Engineer: The target is a CDC27 family protein from Campylobacter fetus: MIIKYAILLAEEFYKQNDYENAIKWAFTINSIDENEVKGWVIFAKAKYKIGKKEDALTVLNALQEKNISASIEELIEQIKKETL

The starting binder is a nanobody: QVQLVESGGGLVQAGGSLKVSCAASGRTFSIYNVAWFRQAPGKEREFVSGIDFTDTTQYADSVKGRFTISRDNTKNTVSLQMDSLKPEDTAVYYCAAALVFGRRIDIAEKYDYWGQGTQVTVSS

The two are predicted to dock like this:
Amino acid sequence: MIIKYAILLAEEFYKQNDYENAIKWAFTINSIDENEVKGWVIFAKAKYKIGKKEDALTVLNALQEKNISASIEELIEQIKKETL
Amino acid sequence: QVQLVESGGGLVQAGGSLKVSCAASGRTFSIYNVAWFRQAPGKEREFVSGIDFTDTTQYADSVKGRFTISRDNTKNTVSLQMDSLKPEDTAVYYCAAALVFGRRIDIAEKYDYWGQGTQVTVSS
């Protein structure tokens, strides 16, 4: 599977508030390339939206430790403050 | 940081059953791949069984049909039910966890967190 199609599907399901499918496609992105930040981010945001705040923060903190994205600090704060 | 503690090891006669459990502190298993590895004296560590965060399971050929892995996210535990035990199942059994989505679960080097192990001894 080409990773760009998995990204488009995950993003579209997230926009439609279909978080279960967004999670499934975010998992697919990660299975293709674990360094693709979009898979981690969509997974975390969708987990937050279904009430799994601790799971979302765990995923984002792990991504931050990999030091491959400079832009997730705001997302972490939004989730901590419940303003996402 | 995840700390993993195995329990349930012991001595059992061949043909018997044993259940080993892995408990995590500080974090939920619900987003982790979790696996059991084992190591007998003088042998390399080998994959036994794993369960990914979607609850998809995998087993080494040598244990298929005899071992069953399960996850209880409310207790933050992963368990391995071992039936029809053989002397060659004698080993230290290690629980391992990684935040790795959909990756090969049978590769020890992909696991970030390891327990100290629990001894399983199967006598003739």

How does it sit?

Analyst: Every structure and binding effect here is a model prediction, with no experimental measurement behind it. Numbering is sequential along each chain rather than by an antibody scheme. The nanobody meets a mostly helical surface. In CDR1, S30 hydrogen-bonds to target D55, while I31 rests against target F43, D55 and T58. F53 in CDR2 lies on target F27 and F43. In CDR3, L99 touches target W40, and F101 nestles among target N30, W40, F43 and V59, with a backbone hydrogen bond to N30.

Engineer: What happens with I31T/F53W?

Analyst: The modelled interface deteriorates, and the mutant has no reliable pose. Both original side chains touch target F43. Threonine offers that ring less nonpolar surface, and tryptophan may be too bulky beside target F27, but either mutation could be responsible.

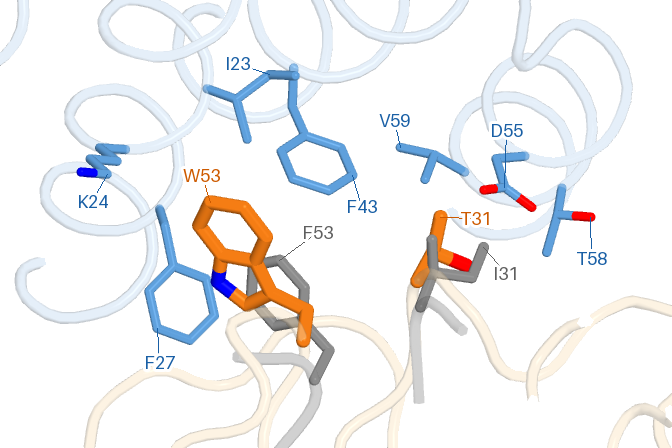
I31T/F53W, with old side chains gray, new ones orange, and target residues including F27, F43, D55 and T58 blue. Throughout, dashed lines are the polar contacts of just the one model drawn; a bond that most other predictions lack is treated as absent in the text.

Engineer: And T54M, in CDR2?

Analyst: The modelled interface is essentially unchanged. Neither threonine nor the longer methionine makes a lasting contact with the target, so the starting sequence remains the working design.

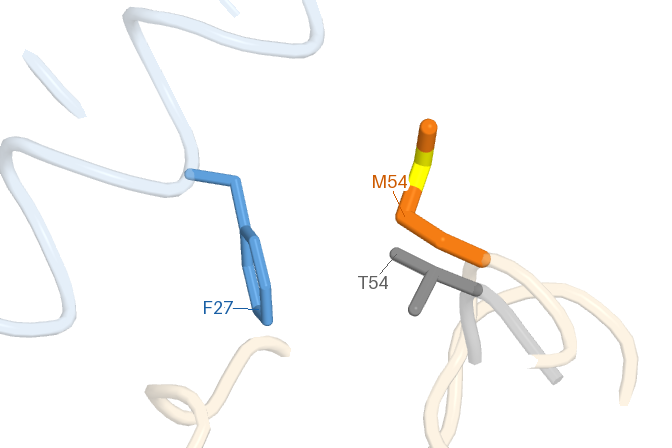
T54M, shown with target F27.

Engineer: How does I31Y fare?

Analyst: It makes the modelled interface deteriorate. Isoleucine fits against target F43, D55 and T58, whereas the tyrosine mutant cannot be placed with confidence. A long aromatic side chain may not fit that space.

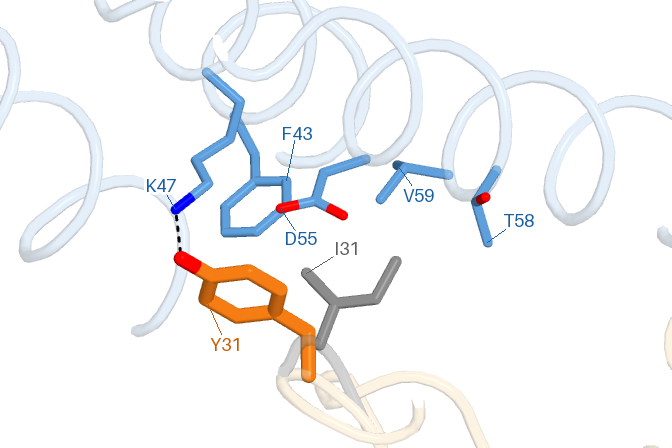
I31Y beside target F43, K47, D55, T58 and V59.

Engineer: What about V100L in CDR3?

Analyst: The modelled interface holds about level. Valine only grazes target N30, while leucine reaches target W40, A62, L63 and K66. Those new contacts bring no clear predicted benefit, and valine stays.

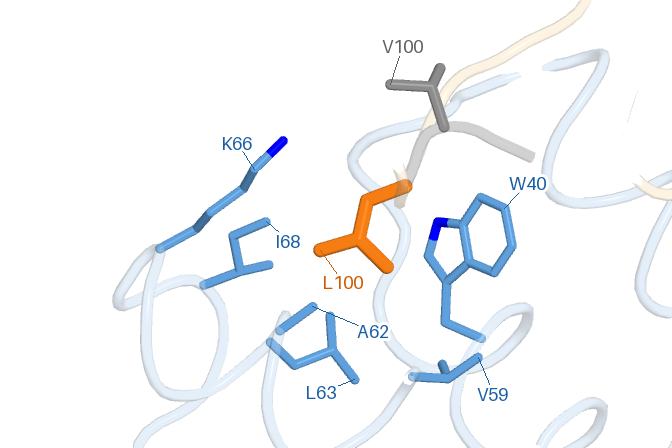
V100L with target W40, A62, L63 and K66, the old binder laid onto the new pose.

Engineer: Next door, what does F101H do?

Analyst: With histidine, the modelled interface deteriorates. No dependable pose replaces the one in which phenylalanine lies against target N30, W40, F43 and V59. A more polar ring plausibly suits this largely hydrophobic patch less well.

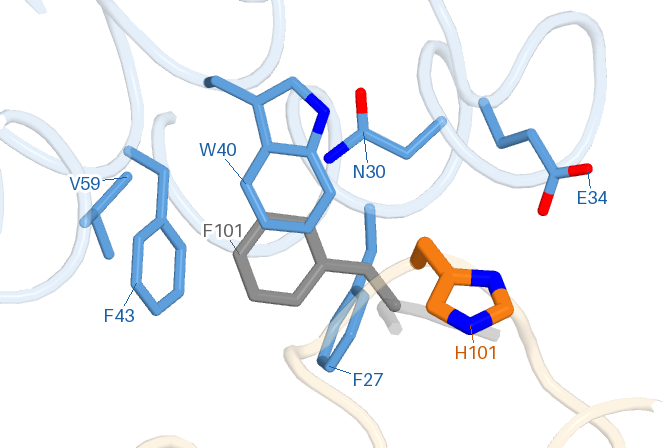
F101H among target F27, N30, E34, W40, F43 and V59.

Engineer: And the pair Y32F/G102D?

Analyst: The modelled interface deteriorates, leaving the placement uncertain. Binder Y32 originally brushes target T58, and G102 brushes target F27 and S31. One mutation removes a hydroxyl, while the other puts a charged side chain on a flexible loop position. Their effects cannot be separated here.

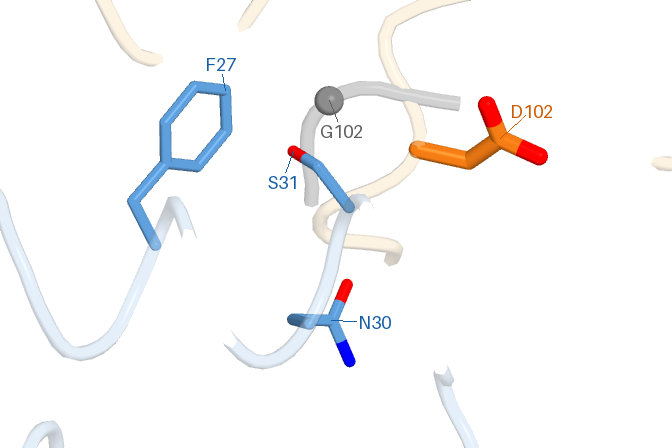
G102D with target F27, N30 and S31, the mutant laid onto the earlier design's pose.

Engineer: What comes of F53M/T54M?

Analyst: The modelled interface improves, and this becomes the working design. M53 keeps phenylalanine's contacts with target F27 and F43, and M54 now lies against target K24 and F27, where threonine had no stable partner. Since T54M alone is neutral, a flexible residue at 53 may let its neighbour reach the target, though F53M could also help by itself.

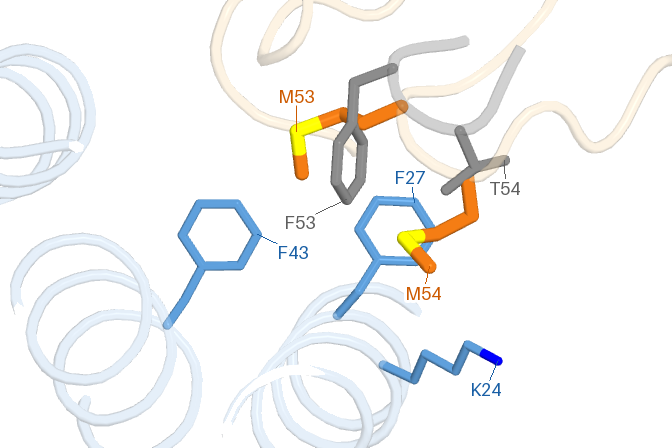
F53M/T54M beside target K24, F27 and F43.

Engineer: On that background, how is T28L in CDR1?

Analyst: The modelled interface deteriorates. Threonine lightly touches target D55, and leucine finds no consistent contact. A small polar side chain probably suits this acidic edge better, so T28 stays.

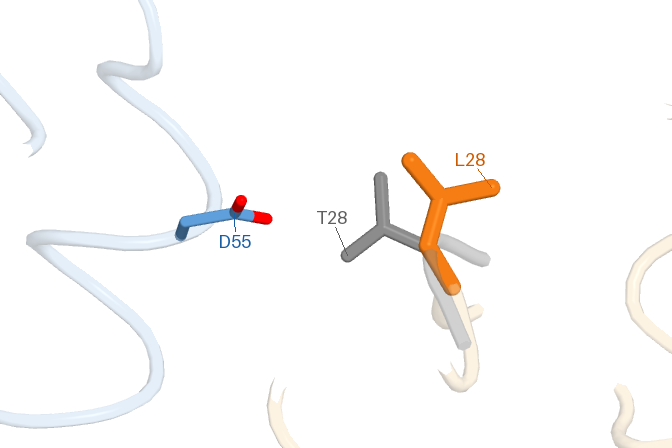
T28L, shown with target D55.

Engineer: What does L99V do?

Analyst: It improves the modelled interface and is carried forward. In the working design, L99 has been resting on target T58 and V59; valine sits against V59 and A62 instead. Binder S30 also regains its hydrogen bond to target D55, and binder V100 meets target F43. The shorter side chain may let the surrounding loops settle more favorably.

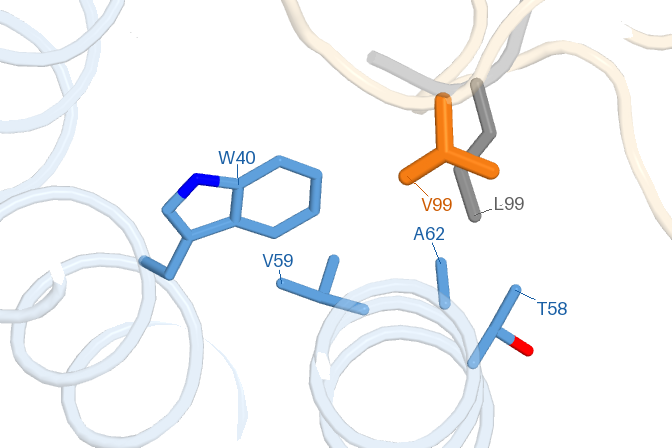
L99V with target W40, T58, V59 and A62.

Engineer: Further along CDR3, what about R103I?

Analyst: Here the modelled interface deteriorates. Both side chains touch target S31, so the local contact does not explain it. Elsewhere, binder R27 loses its salt bridge to target E54, and binder V100 leaves target F27, suggesting that the mutation shifts how the nanobody sits.

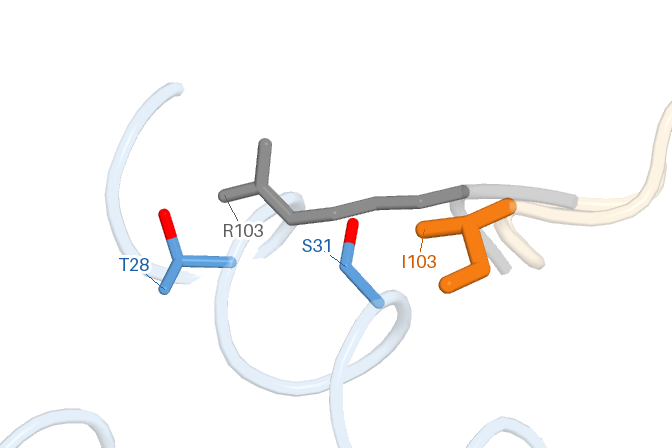
R103I near target T28 and S31.

Engineer: How does T28Y turn out?

Analyst: The modelled interface deteriorates sharply. Threonine's light touch on target D55 gives way to a complex with no trustworthy arrangement. Together with the leucine result, this suggests that position 28 tolerates bulk poorly, even when a hydroxyl is retained.

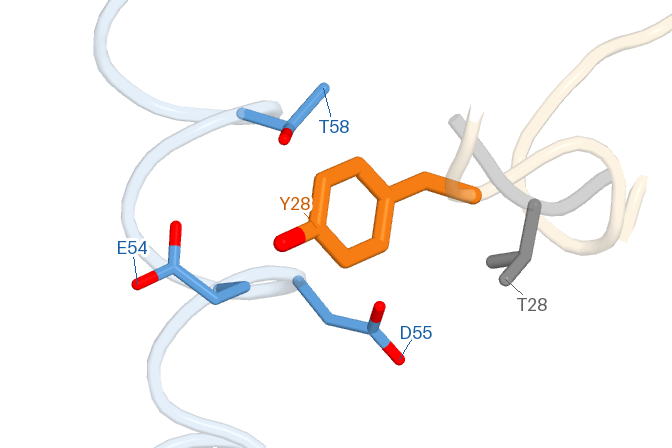
T28Y beside target E54, D55 and T58.

Engineer: And D52G, in CDR2?

Analyst: Glycine makes the modelled interface deteriorate. Aspartate leans on target F27, and removing the side chain removes that contact. Binder M54 also comes off F27, binder V100 leaves target N30, and the salt bridge from binder R27 to target E54 breaks. Binder F101 gains target W40, which does not compensate. D52 may help hold its loop in shape.

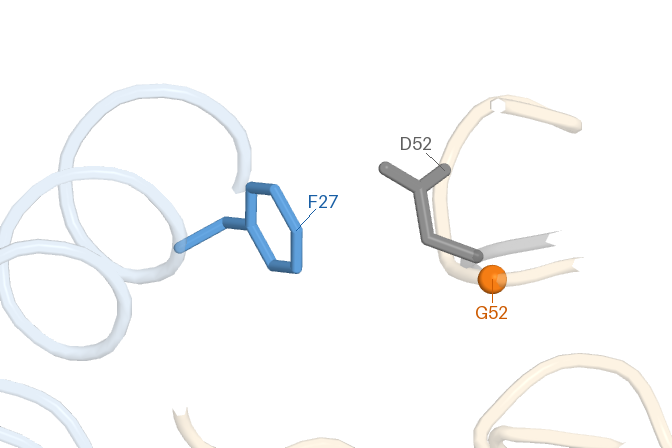
D52G, shown with target F27.

Engineer: What happens with S30H?

Analyst: The modelled interface improves, so H30 joins the working design. Histidine keeps serine's hydrogen bond to target D55 and also lies against that residue. Nearby, binder T28 now touches target E54 and T58 and hydrogen-bonds to T58. Binder I31 loses target F43, and V100 loses target F27 and N30, but the closer polar fit of CDR1 seems to outweigh those losses.

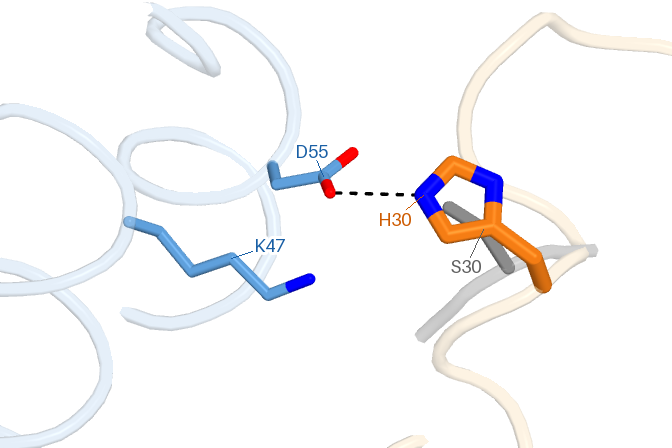
S30H beside target K47 and D55.

Engineer: What about F101D/D112Q, both in CDR3?

Analyst: The modelled interface deteriorates greatly. F101 has been lying on target F27 and N30. Aspartate there forms a salt bridge with target K66, but also sits near the like charge of target E34. Meanwhile, Q112 merely touches K66, giving up the salt bridge that D112 makes. New contacts from binder V100 to target V59 and K66, and from R103 to target S31, do not rescue it. Repulsion and the lost charge pair may both contribute.

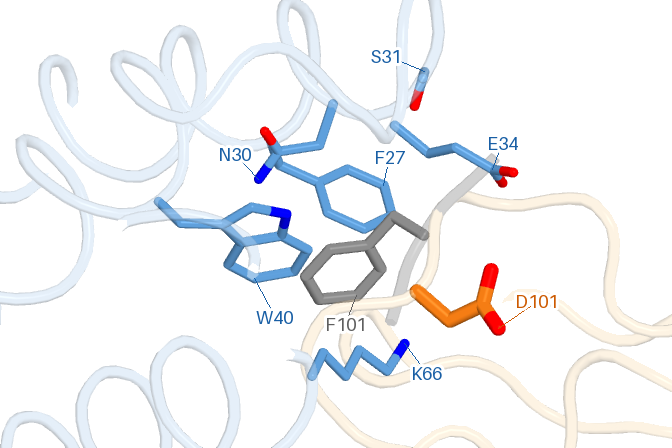
F101D among target F27, N30, S31, E34, W40 and K66.

Engineer: How does I31V compare?

Analyst: The modelled interface deteriorates. Valine keeps isoleucine's contacts with target D55 and T58 and adds V59, so the contacts offer no clear reason. Isoleucine stays.

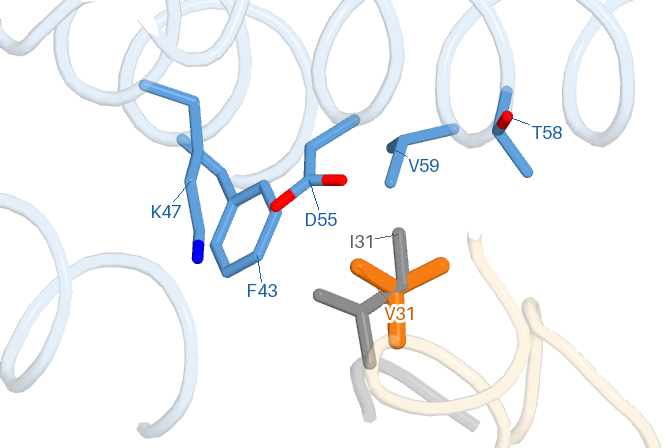
I31V with target F43, K47, D55, T58 and V59.

Engineer: And F101L?

Analyst: With leucine the modelled interface improves, and the mutation is kept. Phenylalanine presses against target F27 and N30, whereas leucine only skims target N30 and E34. Its own contacts do not account for the gain. Perhaps a smaller side chain lets CDR3 settle without bringing the polarity of histidine or the charge of aspartate.

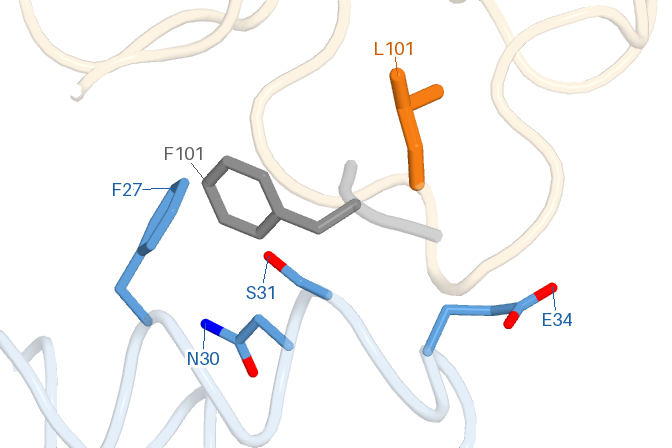
F101L near target F27, N30, S31 and E34.

Engineer: Which design comes out best overall?

Analyst: The one carrying S30H/F53M/T54M/L99V/F101L. Its modelled interface is greatly improved over the start and is predicted with confidence. Its sequence is: QVQLVESGGGLVQAGGSLKVSCAASGRTFHIYNVAWFRQAPGKEREFVSGIDMMDTTQYADSVKGRFTISRDNTKNTVSLQMDSLKPEDTAVYYCAAAVVLGRRIDIAEKYDYWGQGTQVTVSS

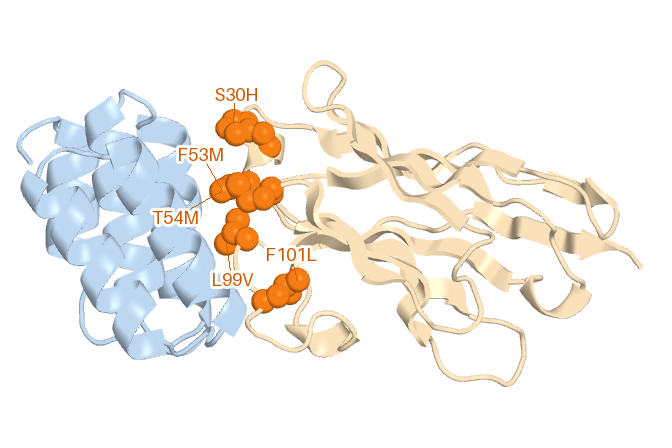
The whole final complex, with the target pale blue, the binder pale orange, and side chains that differ from the start as orange spheres.

Engineer: So what does this target want from a binder?

Analyst: The predictions favor a CDR1 matched to the target's acidic edge. Binder R27 pairs with target E54, T28 hydrogen-bonds to target T58, and H30 to target D55. I31 spans target F43, D55 and T58, with binder Y32 also against T58. In CDR2, they favor D52 and flexible methionines at 53 and 54 gathered around target F27.

In CDR3, they favor modest aliphatic side chains at 99 to 101, with V100 against target N30, E34 and W40. Binder G102 and R103 make backbone-to-backbone hydrogen bonds with target N30 and S31, while binder K110 and D112 form salt bridges with target E34 and K66, respectively.

The predictions argue against bulk at binder position 28, tyrosine or valine at 31, glycine at 52, isoleucine at 103, and histidine or probably an acid at 101. Extra contacts at a single residue do not ensure better predicted binding, so each side chain is best judged by how all three loops then sit.